Reading a designed binder against a VOC family protein, one variant at a time

The target is a VOC family protein from Chloroflexota, and the binder is a designed minibinder of 84 residues.

Target sequence: MTIENRNAQTIGVSMEGLTLRVADVERSLAFYKMIPGVEEIVHRPGEFALLSVGKGLVGLLKYGATHVEFGTSDVDGLYQHLQEVGFPVEGAPSQKPWGEYTFTVHDPDGHVLEFDDSHGV

Starting binder sequence: SLKRVKRAIKILEKLTEMADDPDVDDEEVMEDLLEMRKKIIKDIAEVKKDNDDEEDEEEIRALRQLVRAVKELLRDVYPRMKKR

Predicted complex (target, then binder):
Amino acid sequence: MTIENRNAQTIGVSMEGLTLRVADVERSLAFYKMIPGVEEIVHRPGEFALLSVGKGLVGLLKYGATHVEFGTSDVDGLYQHLQEVGFPVEGAPSQKPWGEYTFTVHDPDGHVLEFDDSHGV
Amino acid sequence: SLKRVKRAIKILEKLTEMADDPDVDDEEVMEDLLEMRKKIIKDIAEVKKDNDDEEDEEEIRALRQLVRAVKELLRDVYPRMKKR
Repeated sequence: MTIENRNAQTIGVSMEGLTLRVADVERSLAFYKMIPGVEEIVHRPGEFALLSVGKGLVGLLKYGATHVEFGTSDVDGLYQHLQEVGFPVEGAPSQKPWGEYTFTVHDPDGHVLEFDDSHGV
Repeated sequence: SLKRVKRAIKILEKLTEMADDPDVDDEEVMEDLLEMRKKIIKDIAEVKKDNDDEEDEEEIRALRQLVRAVKELLRDVYPRMKKR
């Protein structure tokens, strides 16, 4: 007997991107640009670069942590559901000065996961 | 179509150059990026409302990746602005 699924199967979550922490942005940028089809979208010297690889985006970040970004149209609903099922949430969703509404967790291996409202509610 | 995606990429490239220009006010760049983020998210919602084929899904995916690109630039600019 299954308990009625409350919001879990109607809340869409998708992987929106990956940012890699790198020791040297320009060195990594030069490395990735040797791959055919890689294009530079954003470059902030010494701090950050964003690359397109076909339809995919890869960020290169000097200061911060490698992180995976997951998007959802219902950030509050996702957070509530995760709390209800015992998922180890950390801080509640909050509005960030860079525009997004998001919460962050660490997976069991310490990888940073961000869940945000980039889906266009 | 992907016209708005390509146009948005060009705008982001220009804002990135402005963010790296020491003569440009960081607050102005920040405001432009926040508005750009709002516009892209609104565009995603509009395409999803009328979504009826694979090309629309491709556009939605590209716009979502672009929102992430704008967010990362915002994260970089915000600390500089607040140091004042």

Every structure and every binding effect described here is inferred by computation; none has been observed in an experiment.

The first variant carries I to V at position 44, E to T at position 58 and Q to N at position 65. In the parent sequence, I44 on helix 2 rests against the target's G120. On helix 3, E58 only approaches the target's K55, while the side chain of Q65 hydrogen-bonds to the backbone of K55 and lies against L57. If these three substitutions are made, the binder is predicted to bind the target worse. The model of the variant is too uncertain to read new contacts from. Asparagine is shorter than glutamine, so N65 may not reach K55 as well, but the three changes cannot be separated. The parent sequence stays as it was; only a variant predicted to bind better replaces it.

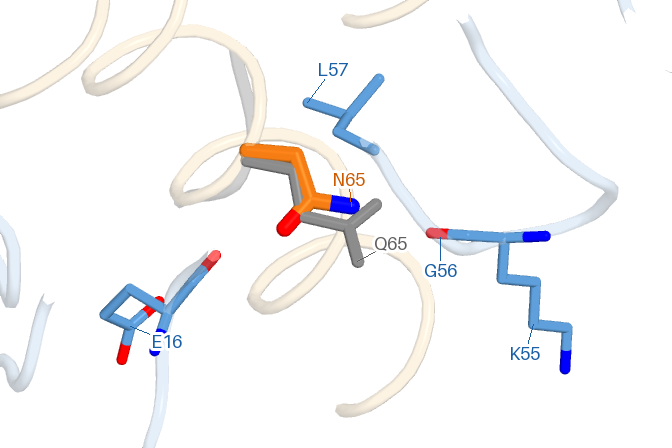
Q to N at position 65, with the old side chain in gray, the new one in orange and the target's E16, K55, G56 and L57 in blue. Each close-up shows one of several predicted models, with close polar atoms joined by dashes; the discussion ignores those that don't recur across predictions.

The next variant combines R to K at position 64, V to A at position 67 and R to D at position 68, all on helix 3. R64 forms a salt bridge with the target's E16 and a hydrogen bond with H119, and V67 sits against S118. R68 is busier: it pairs with E69, hydrogen-bonds to T19 and to the backbone of L18 and L57, and lies along G17. Once this variant is considered, binding is expected to decrease relative to the parent sequence, which is kept. No reliable contacts can be read for the new residues. A likely contributor is D68, which puts a negative charge where a positive one had faced E69, though the other two changes may also matter.

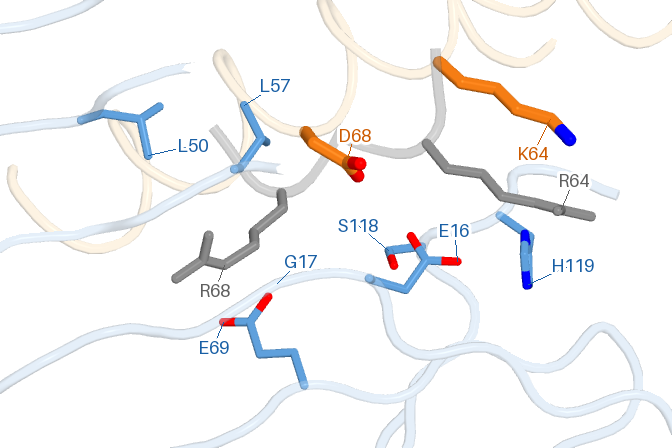
R to D at position 68 and R to K at position 64, near the target's E16, G17, L50, L57, E69, S118 and H119.

Now consider E to Q at position 72, on helix 3. E72 lies against the target's F48 and hydrogen-bonds to H67, but it also sits close to E69, which carries the same negative charge. Relative to the parent sequence, the variant is predicted to be an equivalent binder of the target, so the parent does not change. Q72 still touches F48 but loses the bond to H67, and nearby Q65 and R68 lose hydrogen bonds to the target's backbone. Relief from the repulsion near E69 may roughly offset those losses.

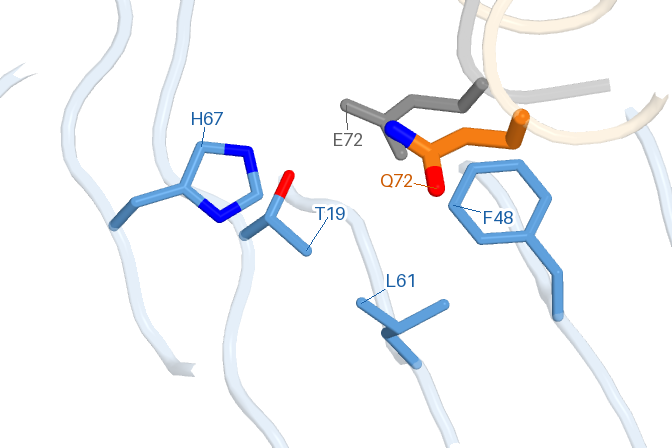
E to Q at position 72, with the target's T19, F48, L61 and H67.

The same position is then changed from E to L, starting again from E72 with its contacts to F48 and H67 and its unfavorable neighbor E69. In the presence of L72, predicted binding to the target appears greatly enhanced, and this substitution is carried into the parent sequence. L72 keeps the contact with F48 and gives up the hydrogen bond. The modelled pose also shifts: R37 now pairs with the target's E100 instead of D117, and R64 reaches V121. Since glutamine also removes the charge without any predicted gain, leucine's greasy character beside F48 is the likelier reason.

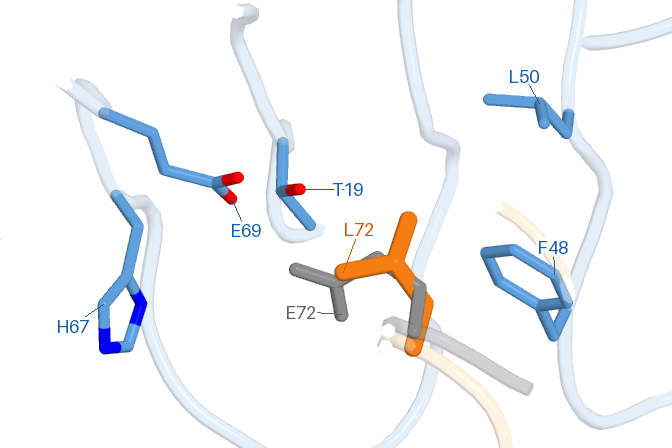
E to L at position 72, with the target's T19, F48, L50, H67 and E69.

The following variant has a single change, R to K at position 64. In the new parent, the side chain of R64 hydrogen-bonds to the backbone of the target's V121 and lies against that residue. If R64 becomes lysine, the binder is predicted to bind the target worse, and the parent keeps its arginine. K64 still rests against V121 but no longer makes the hydrogen bond. Both residues are positively charged, so charge alone does not explain the drop; arginine's greater capacity for hydrogen bonding probably does.

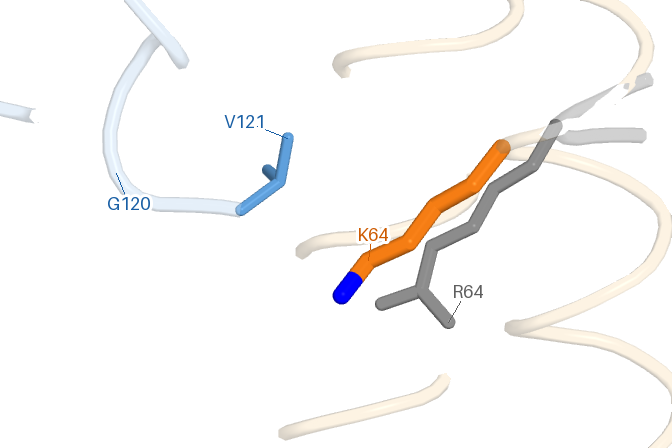
R to K at position 64, with the target's G120 and V121.

T to D at position 16 is tried alone next. T16, on helix 1, lies against the target's R44. Once D16 is in place, binding is expected to decrease sharply relative to the parent sequence, which stays the same. Yet D16 does gain a salt bridge with R44, as well as a hydrogen bond from its own backbone. The pose shifts, and elsewhere R37 loses its salt bridge with E100 and R64 loses V121. A sensible inference is that one well-matched charge pair does not pay for those losses.

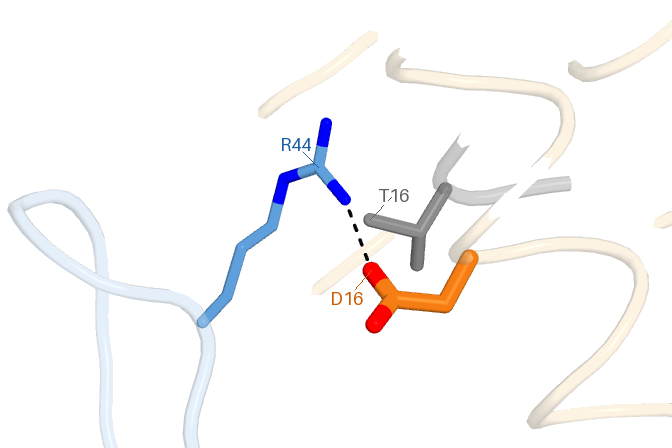
T to D at position 16, with the target's R44.

Another variant joins D to E at position 20, V to A at position 67 and L to T at position 72. D20, on helix 1, forms a salt bridge with the target's R44; V67 comes only near V121; L72 sits against F48. Relative to the parent sequence, these changes are predicted to make a much poorer binder of the target, and none is kept. E20 preserves the salt bridge, A67 has no lasting contact, and T72 still touches F48. Threonine is smaller and more polar than leucine, so it probably fills the space by F48 less well, but the trial does not isolate it.

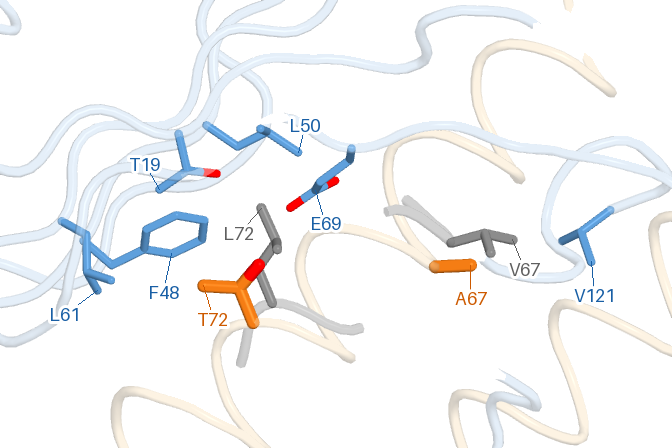
L to T at position 72 and V to A at position 67, with the target's T19, F48, L50, L61, E69 and V121.

The next three substitutions are L to K at position 34, L to F at position 74 and M to P at position 81. L34 on helix 2 and L74 on helix 3 both lie against the target's W98, while M81 touches E47. In the presence of all three, predicted binding to the target appears diminished, and the parent is unchanged. F74 holds W98 and adds P97, but K34 leaves W98 and merely nears P97, and P81 loses E47. R37 also loses its salt bridge with E100. Replacing greasy L34 with a charged side chain beside W98 is a plausible cause, though not a proven one.

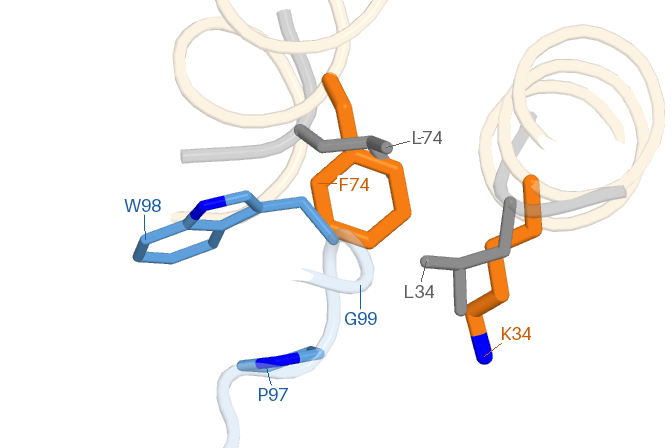
L to F at position 74 and L to K at position 34, with the target's P97, W98 and G99.

Here T to L at position 16, R to G at position 37 and R to Y at position 75 are made together. T16 lies against the target's R44. R37, on helix 2, hydrogen-bonds to the backbone of G99 and pairs with E100. R75, on helix 3, pairs with E69 and E114 and touches H67 and W98. If these changes are made, the binder is predicted to bind the target far worse, so the parent stands. L16 still meets R44 and Y75 still meets W98, but G37 only skirts W98. Glycine has no side chain with which to replace R37's bonds, which probably accounts for part of the loss.

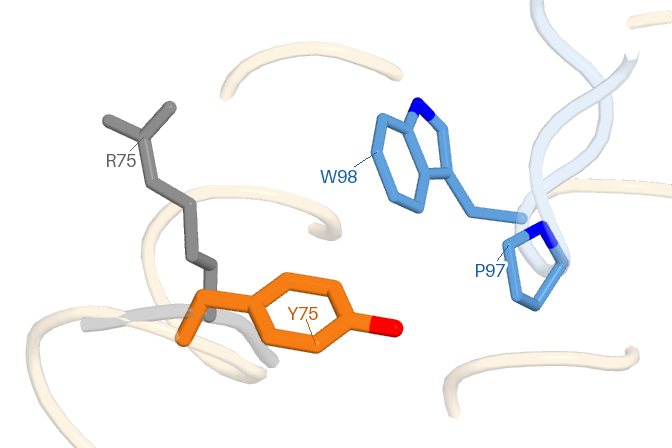
R to Y at position 75, with the target's P97 and W98.

A variant with T to V at position 16, R to L at position 64 and R to H at position 75 touches similar ground. T16 meets the target's R44, R64 holds the backbone of V121, and R75 pairs with E69 and E114 while resting on W98. Once the three are combined, binding is expected to decrease greatly relative to the parent sequence, which is retained. The modelled complex is too unsettled to show what the new residues touch. Leucine at position 64 cannot hydrogen-bond through its side chain, which may be one factor among the three.

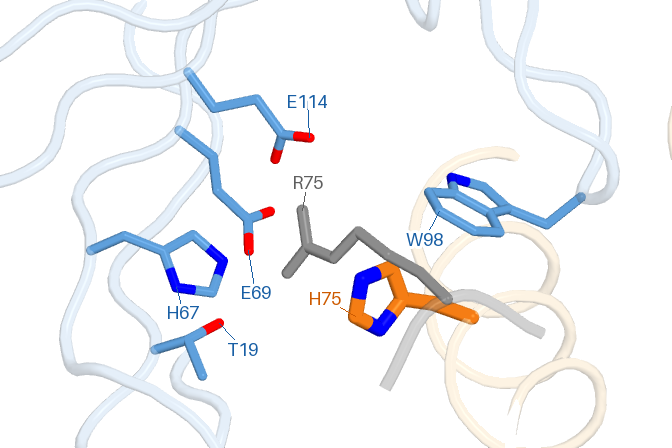
R to H at position 75, with the target's T19, H67, E69, W98 and E114.

I to L at position 44, L to I at position 73 and M to Y at position 81 come next. I44 is only close to the target's V121 and L73 only close to F48, whereas M81 rests against E47. Relative to the parent sequence, the result is predicted to be a poorer binder of the target, and the parent is kept. L44 and I73 now make proper contact with V121 and F48, but Y81 has no lasting partner. R64 no longer rests on V121, and R75 loses its salt bridge with E69. The contacts point both ways and do not single out a cause.

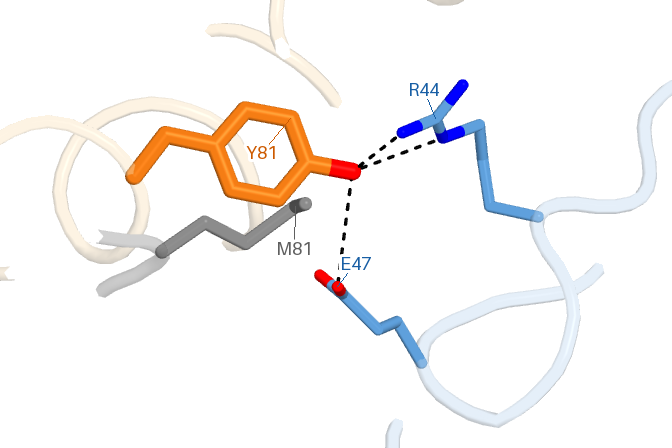
M to Y at position 81, with the target's R44 and E47.

The next combination is I to A at position 44, A to M at position 69 and K to Y at position 71. I44 is near the target's V121, and A69 lies against V42. K71, on helix 3, forms salt bridges with four acids: E69, E100, E114 and D116. In the presence of these changes, predicted binding to the target appears severely diminished, and the parent does not change. A44 touches V121, M69 moves to I41 and L57, and Y71 bonds to H119 and to the backbone of G99. The pose shifts, and L34 loses W98. Uncharged tyrosine cannot balance the acids as lysine does, which is probably costly.

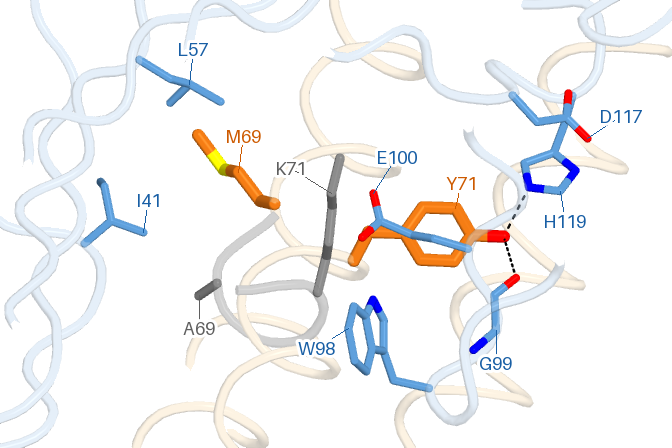
K to Y at position 71 and A to M at position 69, with the target's I41, L57, W98, G99, E100, D117 and H119.

T to D at position 16 returns, now with L to Y at position 73 and P to K at position 79. T16 lies against the target's R44, L73 is merely close to F48, and P79 has no lasting contact. If all three are made, the binder is predicted to bind the target better, and all three enter the parent sequence. D16 pairs with R44, Y73 lies against V42 and F48, and K79 forms a salt bridge with E47. D16 alone was predicted to be harmful in this same parent, so the gain probably depends on its companions, perhaps through the added contacts of Y73 and K79. Their separate shares are unknown.

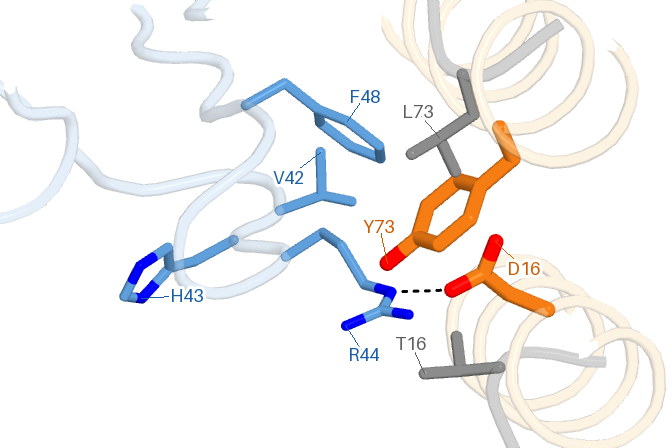
L to Y at position 73 and T to D at position 16, with the target's V42, H43, R44 and F48.

R to H at position 37 is a single substitution on helix 2. R37 now hydrogen-bonds to the backbone of the target's G99, touches E100 and pairs with D117. Once histidine takes its place, binding is expected to decrease greatly relative to the parent sequence, so R37 stays. H37 only comes near H119; the pose shifts, and L34 loses W98. Histidine is shorter than arginine and usually uncharged, so it is probably unable to replace those bonds.

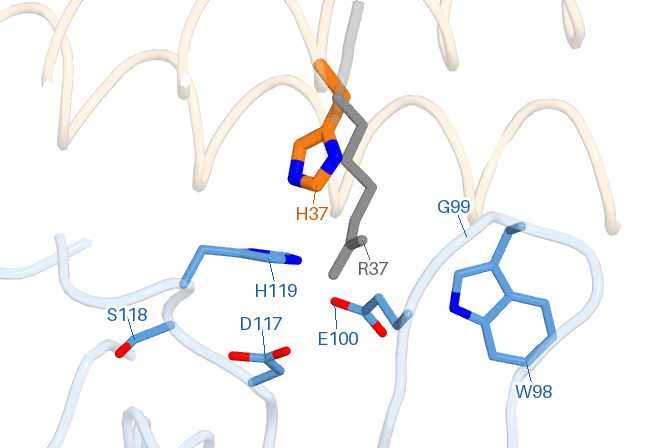
R to H at position 37, with the target's W98, G99, E100, D117, S118 and H119.

The following variant brings R to N at position 61, R to K at position 68 and L to Q at position 72. R61 lies against the target's K55 despite their like charges. R68 pairs with E69 and rests on G17, L50 and L57, while L72 sits against F48 and L50. Relative to the parent sequence, this is predicted to be a far poorer binder of the target, and nothing is carried over. N61 gains a hydrogen bond to the backbone of G54, and K68 keeps its salt bridge, but Q72 loses L50. D20 also loses its pairing with R44. Polar glutamine probably suits the greasy F48 and L50 less than leucine does, though the other changes may contribute.

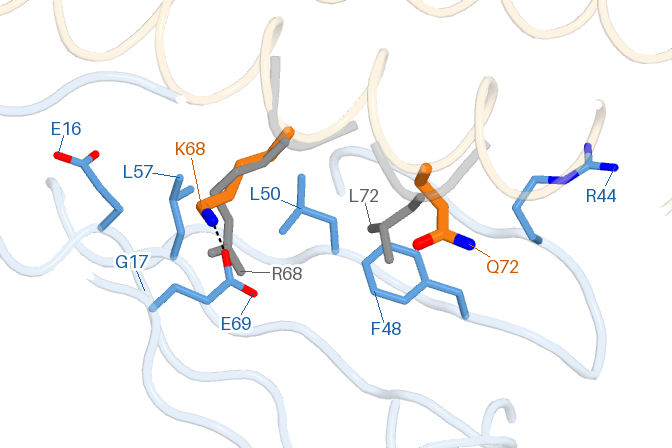
R to K at position 68 and L to Q at position 72, with the target's E16, G17, R44, F48, L50, L57 and E69.

D to W at position 20, Y to H at position 73 and Y to W at position 78 form the next set. D20 pairs with the target's R44, Y73 lies against V42 and F48, and Y78 covers P97 and W98. In the presence of these three, predicted binding to the target appears severely diminished, and the parent remains. The model is too unsettled to report new contacts. Tryptophan at position 20 cannot form a salt bridge with R44, a plausible part of the loss that this trial cannot isolate.

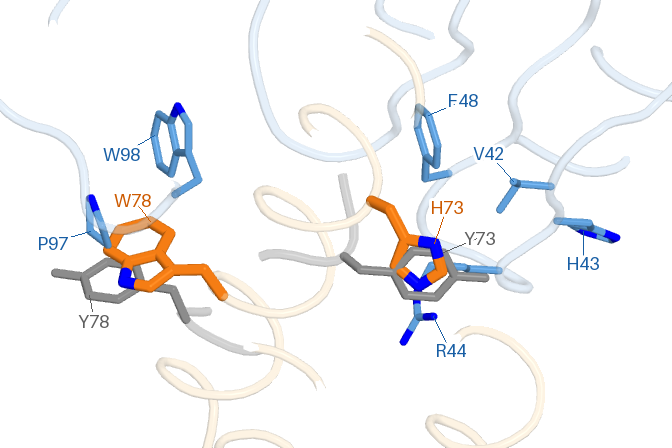
Y to H at position 73 and Y to W at position 78, with the target's V42, H43, R44, F48, P97 and W98.

M to F at position 30, D to E at position 50 and A to K at position 62 are then combined. M30, on helix 2, is only near the target's P97; D50 and A62 have no lasting contact. If these substitutions are made, the binder is predicted to bind the target better, and all three are carried forward. F30 now lies against P97, while E50 and K62 still touch nothing steadily. The larger, aromatic side chain at position 30 is a reasonable explanation, but the other two could contribute in ways the contacts do not show.

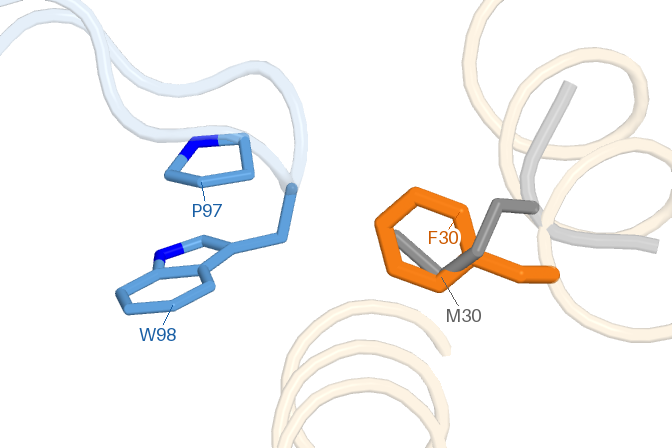
M to F at position 30, with the target's P97 and W98.

That variant is the best of the series, and it is predicted to bind far better than the starting sequence. It carries D16, F30, E50, K62, L72, Y73 and K79.

Final binder sequence: SLKRVKRAIKILEKLDEMADDPDVDDEEVFEDLLEMRKKIIKDIAEVKKENDDEEDEEEIRKLRQLVRAVKLYLRDVYKRMKKR

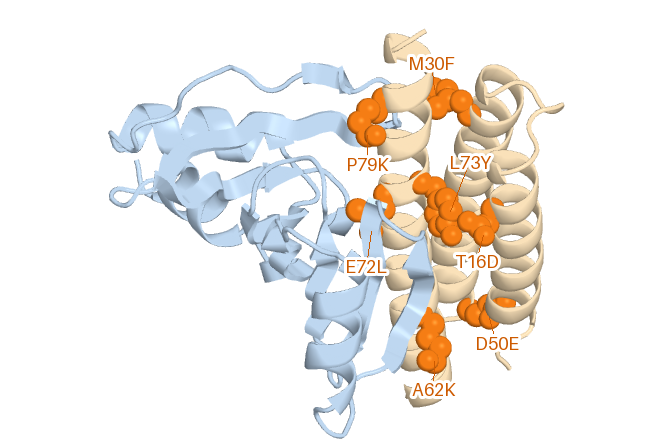
The whole final complex, with the target in pale blue, the binder in pale orange and the side chains that differ from the start as orange spheres.

What does this target want from a binder? The predictions favor a greasy center on helix 3. Position 72 should be leucine, facing the target's F48 and L50: glutamate and glutamine are predicted to be weaker there, and threonine appears only in a losing combination. Beside it, tyrosine at position 73 covers V42 and F48, though its benefit was seen only alongside other changes. At the other end of the site, F30, L34, L74 and Y78 form a greasy and aromatic surface for P97 and W98, where a charged side chain such as lysine at position 34 is best avoided.

Around these contacts, charge should be matched. K71 and R68 answer the target's acids, especially E69, and losing or reversing those positive charges is a poor bet, although these changes were never tested alone. Acids at positions 16, 20 and 76 suit R44, and K79 suits E47. Position 16 calls for caution, because aspartate there is predicted to help only in company.

Two arginines have the clearest support, since each was changed alone. R37 holds the backbone of G99, and histidine is predicted to be a very poor substitute. R64 holds the backbone of V121, and even lysine is predicted to be weaker. The broader lesson is to keep these anchors while improving the greasy contacts, and to judge a new salt bridge by what the rest of the interface gives up for it.